# Fitting a helical minibinder to head decoration protein

The site on head decoration protein posed a problem of mixed chemistry. Its strands and loops placed valine, proline and aromatic rings, which tend to shelter from water, among threonines and glutamates, which need polar partners when water is displaced.

Target sequence: MGMYGIETRTYEAKNFFAGDFQTLTETGTAGGELVEHTPVTENSEGKIVAVTAETVANVVGITAAAAAADEPVVYYMTGEFFQEALNMPDGVTAEDIKGPLRKMSIFLRTLN

Starting sequence of the 76-residue minibinder: QSMRERRLRRIAELQEEIRLLKADRREDVAELVGLQKALRAGEEPGINRRRIRRKTEVIAHTARLIKRRQEQLAAL

All structures and outcomes here were computed, with no measured affinities behind them.

Initially, the binder's first helix set Val29, Leu32 and Val33 against target Pro72, Val74 and Thr27, respectively, while Gln36 hydrogen-bonded to target Thr25 and Thr27. The second helix reached target Gln22, Tyr76 and Glu36. Each mutant was made from the current lead and compared with it, and every replacement was in the binder.

## 1. A23G/I47A/R64Q

A23G/I47A/R64Q was expected to enhance affinity and became the current lead. On the second helix, Gln64 replaced a salt bridge to target Glu36 with a hydrogen bond; positions 23 and 47 had no steady contact before or after. Binder Thr56 gained a hydrogen bond and packing with target Thr25, while binder Ile52, Arg53 and Ala60 lost packing. No single replacement could be credited.

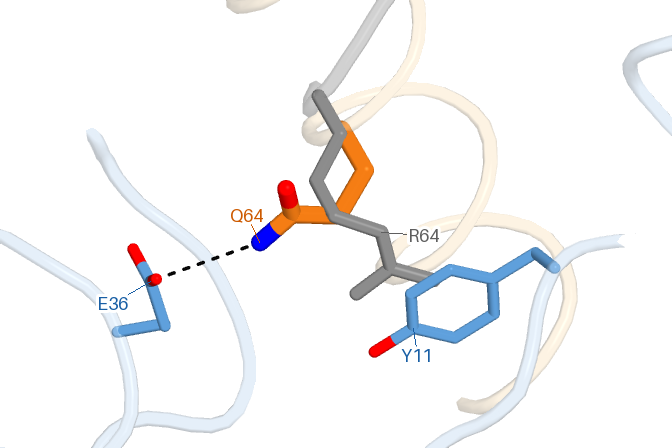
R64Q is shown with the old side chain gray, the new one orange, and target Tyr11 and Glu36 blue. Dashes in these pictures mark polar contacts in a single prediction; the text follows the consensus of the predictions, so the two can differ.

## 2. L32V/R40E/R68K

L32V/R40E/R68K was expected to reduce affinity greatly, and no reliable pose emerged. Binder Leu32 had rested on target Val74, while Arg40 and Arg68 had paired with target Glu26 and Glu7. Reversing the charge opposite Glu26 plausibly contributed.

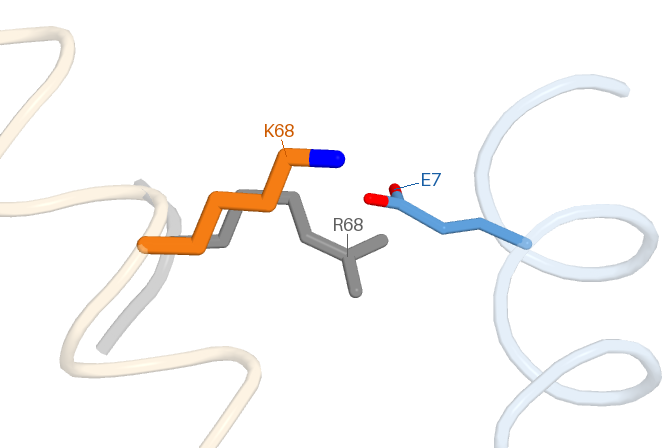
R68K is shown near target Glu7, with the mutant overlaid on the earlier pose.

## 3. D24F/I59Y/A60Y

A large reduction in affinity was predicted for D24F/I59Y/A60Y, whose placement was uncertain. Phenylalanine could not reproduce binder Asp24's hydrogen bond to target Tyr4. Binder Ile59 and Ala60 had only grazed the surface around target Ala65, where two tyrosines may have lacked room.

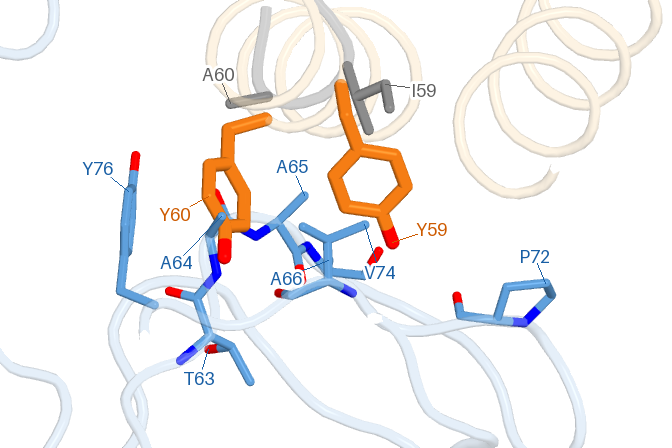
I59Y and A60Y are overlaid on the earlier pose near target Ala64, Ala65, Val74 and Tyr76.

## 4. E17L/R40Q/R68G

Affinity was expected to fall sharply with E17L/R40Q/R68G, and the binding geometry was unresolved. Binder Glu17 had lacked a steady partner, so losing the positive charges facing target Glu26 and Glu7 seemed the likelier cause.

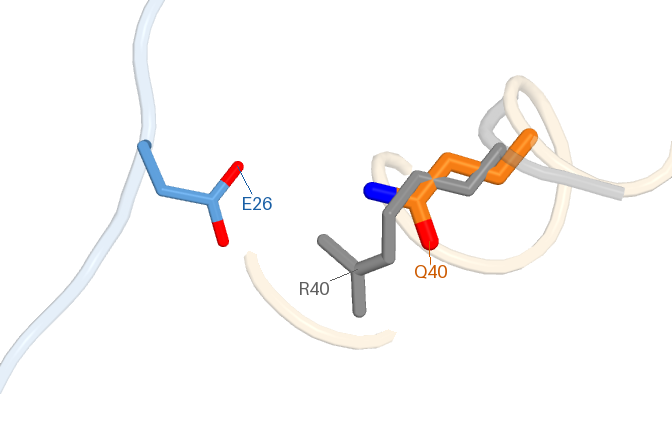
R40Q is superimposed on the earlier pose beside target Glu26.

## 5. H61F/A63S/Q64R

H61F/A63S/Q64R was expected to reduce affinity severely, leaving no dependable pose. Binder His61 had hydrogen-bonded to the backbone of target Glu7, which a phenyl ring cannot do. Binder Ala63 had brushed target Ala65 and Ala66, and Gln64 had bonded to target Glu36. The three effects could not be separated.

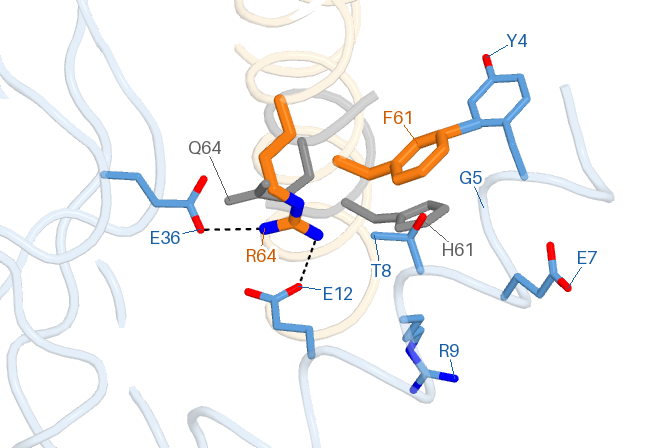
H61F and Q64R appear with target residues including Glu7, Glu12 and Glu36.

## 6. L39H

The single replacement L39H was expected to enhance affinity and was carried forward. On the first helix, leucine had scarcely reached target Leu24, whereas histidine packed against it. The flat ring probably offered a better-fitting surface despite its greater polarity.

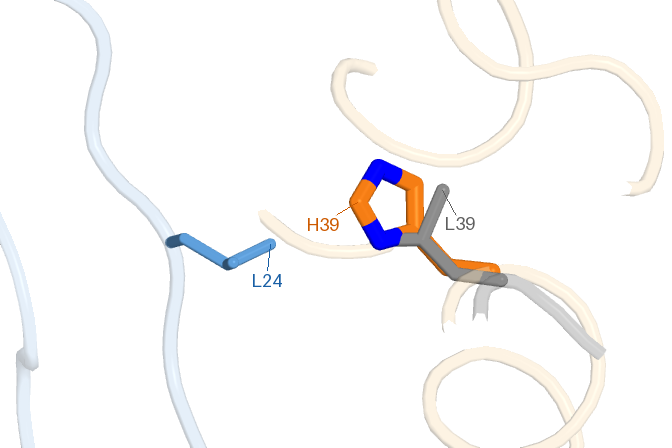
L39H is shown beside target Leu24.

## 7. K37R

K37R was expected to leave affinity essentially unchanged and was not kept. Neither cationic side chain at this first-helix position held a target contact. Binder His61 and Gln64 gained packing against target Tyr11, without evident benefit.

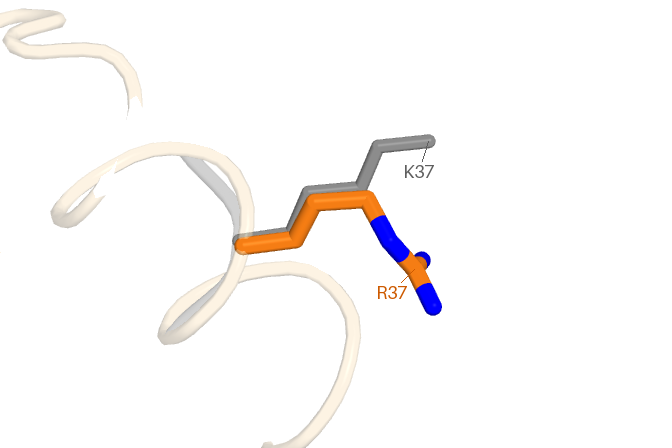
K37R is shown with no target residue near enough to draw.

## 8. L32H

For L32H, the prediction was a large loss of affinity, with no trustworthy pose. Leucine had covered target Val74 from the first helix. A rigid, polar imidazole presumably suited this hydrocarbon contact poorly, although the same exchange had helped at binder position 39.

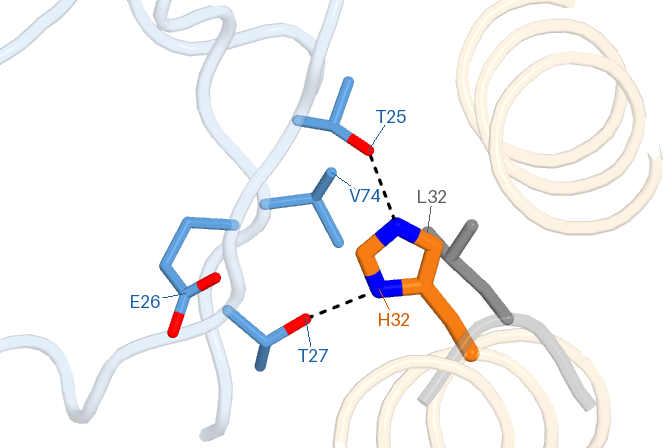
L32H appears among target Thr25, Glu26, Thr27 and Val74.

## 9. R69M

R69M was expected to reduce affinity. It removed a charge from the second helix, but neither side chain steadily touched the target, so the contacts did not explain the result.

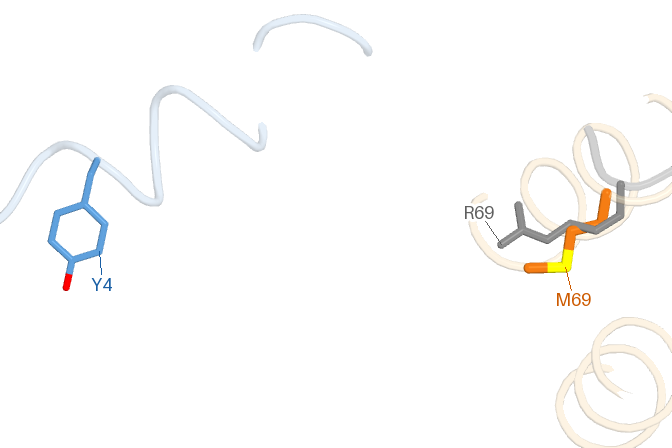
R69M is shown with target Tyr4.

## 10. R25K/L32A/L65M

Predicted affinity dropped steeply for R25K/L32A/L65M, which could not be placed reliably. Binder Arg25 had paired with target Glu71, while Leu32 and Leu65 had lain against target Val74 and Tyr4. Lysine preserved charge and methionine hydrophobicity, making the truncation to alanine a plausible but unproven cause.

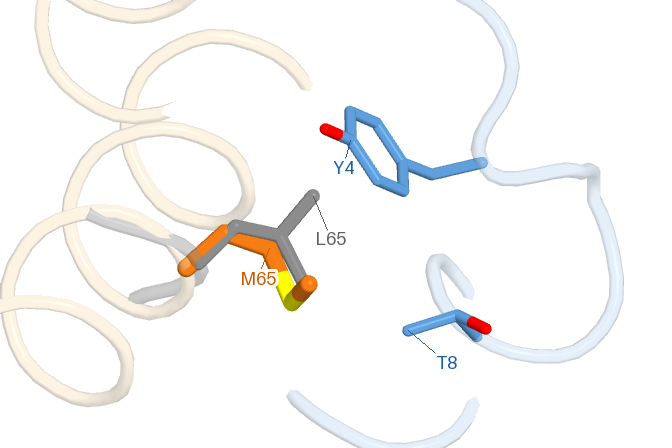
L65M is overlaid on the earlier pose near target Tyr4 and Thr8.

## 11. R40N

R40N alone was expected to reduce affinity greatly, and it yielded no convincing pose. Short, neutral asparagine could not replace the salt bridge from the first helix to target Glu26. This suggested that losing Arg40 had also harmed mutants 2 and 4.

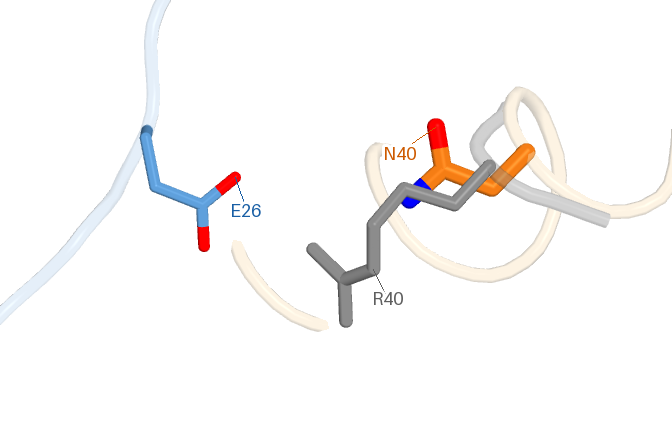
R40N is laid onto the earlier pose next to target Glu26.

## 12. L21A/R49M/E57F

Reduced affinity was expected from L21A/R49M/E57F. Binder Ala21 lost leucine's contact with target Tyr4, and Met49 still lay against target Gln22 but lacked arginine's hydrogen bond. Binder Ile52 also left target Leu24. New packing of binder Phe57 on target Phe17, and a bond from binder Arg25 to the backbone of target Pro72, apparently did not compensate.

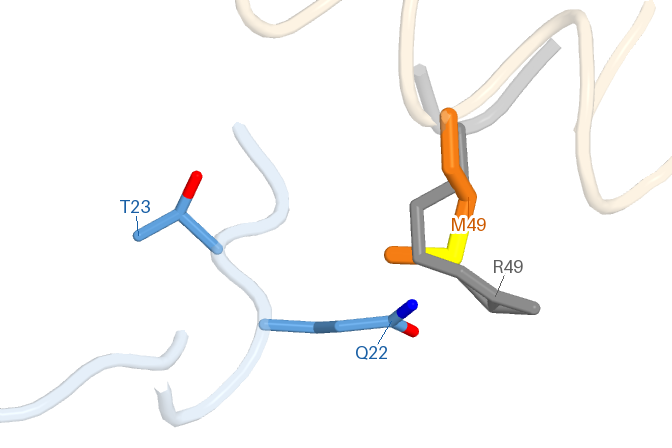
R49M appears beside target Gln22 and Thr23.

## 13. D28N/Q64R

D28N/Q64R was expected to enhance affinity and became the current lead. Binder Gln64, by then resting on target Glu12, gave way to an arginine that restored the salt bridge to target Glu36. Position 28 had no steady partner either way. Binder Arg25 gained a bond to the target Pro72 backbone, and Ile59 packed against target Val74. Binder Gln36 lost its bond to the target Thr27 backbone, and Lys67 its salt bridge to target Glu36. Since Q64R had also appeared in mutant 5, its value could not be judged apart from its context.

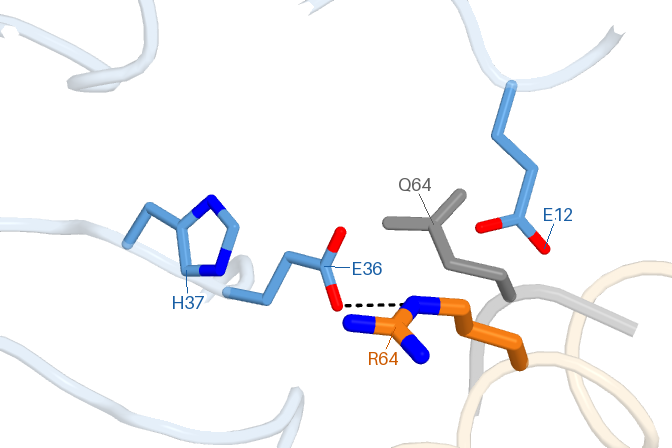
Q64R is shown with target Glu12, Glu36 and His37.

## 14. R40I/R53L/R68Y

R40I/R53L/R68Y was expected to reduce affinity markedly. Binder Ile40 made no steady contact where arginine had bridged to target Glu26. Binder position 53 remained a glancing contact near target Phe17, and position 68 lost only a faint touch on target Glu12, again implicating the missing salt bridge.

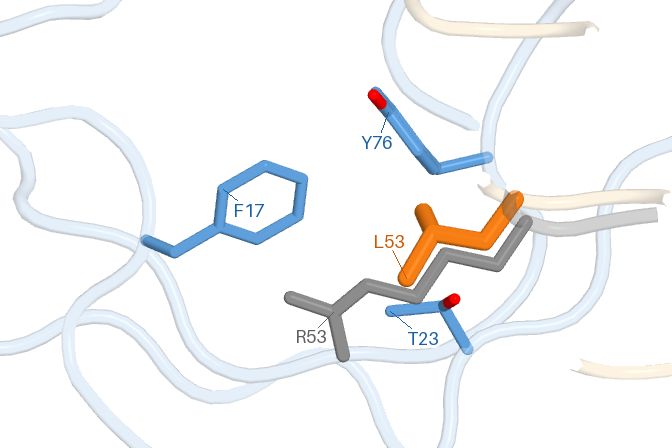
R53L appears near target Phe17, Thr23 and Tyr76.

## 15. R25I/V33K/R64H

Lower affinity was predicted for R25I/V33K/R64H. Binder Ile25 gave up the salt bridge to target Glu71 and hydrogen bonds to the target backbone at Ala66 and Pro72. Binder Lys33 kept packing on target Thr27, His64 traded target Glu36 for Tyr11, and Ile59 lost its packing on target Val74. The two lost ion pairs offered a likely explanation.

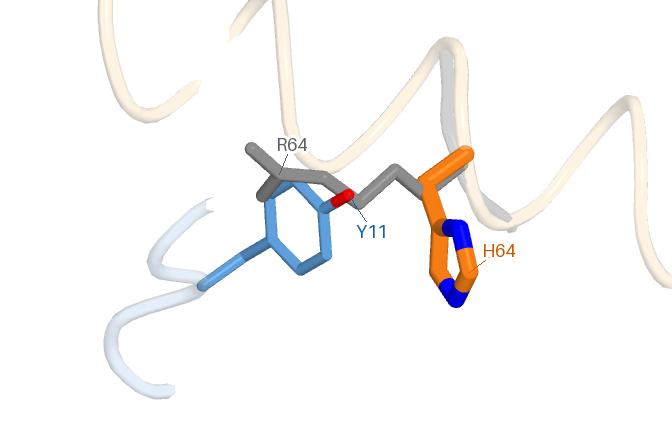
R64H is shown near target Tyr11, with the old binder overlaid on the new pose.

## 16. R25Y/A60L

R25Y/A60L was expected to reduce affinity greatly. Binder Tyr25 merely skimmed target Ala65 and Ala66, losing arginine's polar network, while Leu60 packed against target Ala64. The binder shifted, perhaps because of the added bulk: its Gln36 regained the target Thr27 backbone bond, but its Arg49 and Thr56 lost their contacts with target Gln22 and Tyr76, respectively.

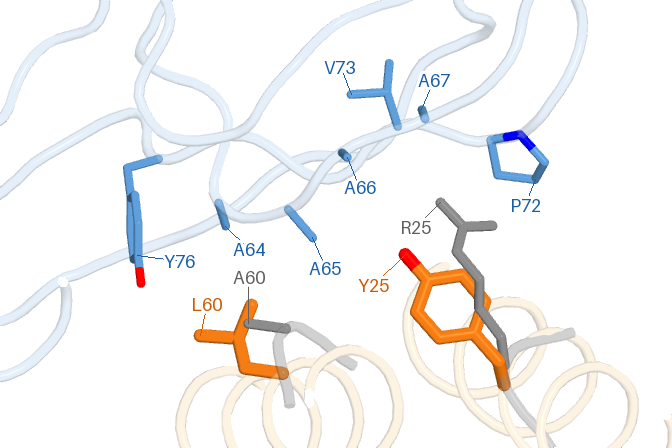
R25Y and A60L appear with target residues including Ala64, Ala65, Ala66 and Pro72.

## The resulting design

Mutant 13 was the best overall, with a confidently modelled interface and an expected affinity far above that of the start. It carried A23G/D28N/L39H/I47A, position 64 having returned to arginine.

Final sequence: QSMRERRLRRIAELQEEIRLLKGDRRENVAELVGLQKAHRAGEEPGANRRRIRRKTEVIAHTARLIKRRQEQLAAL

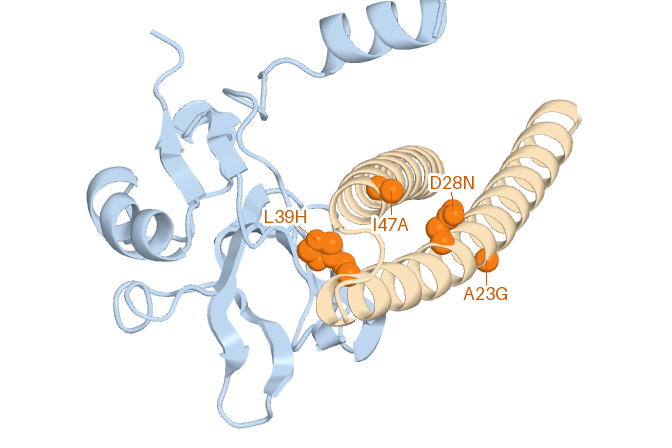
The final complex is shown with the target pale blue, the binder pale orange, and side chains differing from the start as orange spheres.

## What the target asked of a binder

The predictions favored an aliphatic center flanked by arginines. On the first helix, Val29, Leu32 and Val33 covered target Pro72, Val74 and Thr27, while the Gln36 amide satisfied target Thr25 and Thr27. Binder Arg40 paired with target Glu26, Arg25 engaged target Glu71 and nearby backbone, and His39 laid its ring on target Leu24. Single replacements gave the clearest support to Leu32, His39 and Arg40.

On the second helix, the favored design used Arg49 to bond to target Gln22, the small hydroxyl-bearing Thr56 against target Thr25 and Tyr76, and hydrophobic Ile59 on target Val74. Binder Arg64 met target Glu36, although glutamine also served in earlier leads.

The predictions argued against replacing binder Arg40 with neutral or acidic residues, or putting histidine at position 32. More tentatively, because these replacements came in combinations, they disfavored shrinking binder Leu32, replacing Arg25 or enlarging Ala60.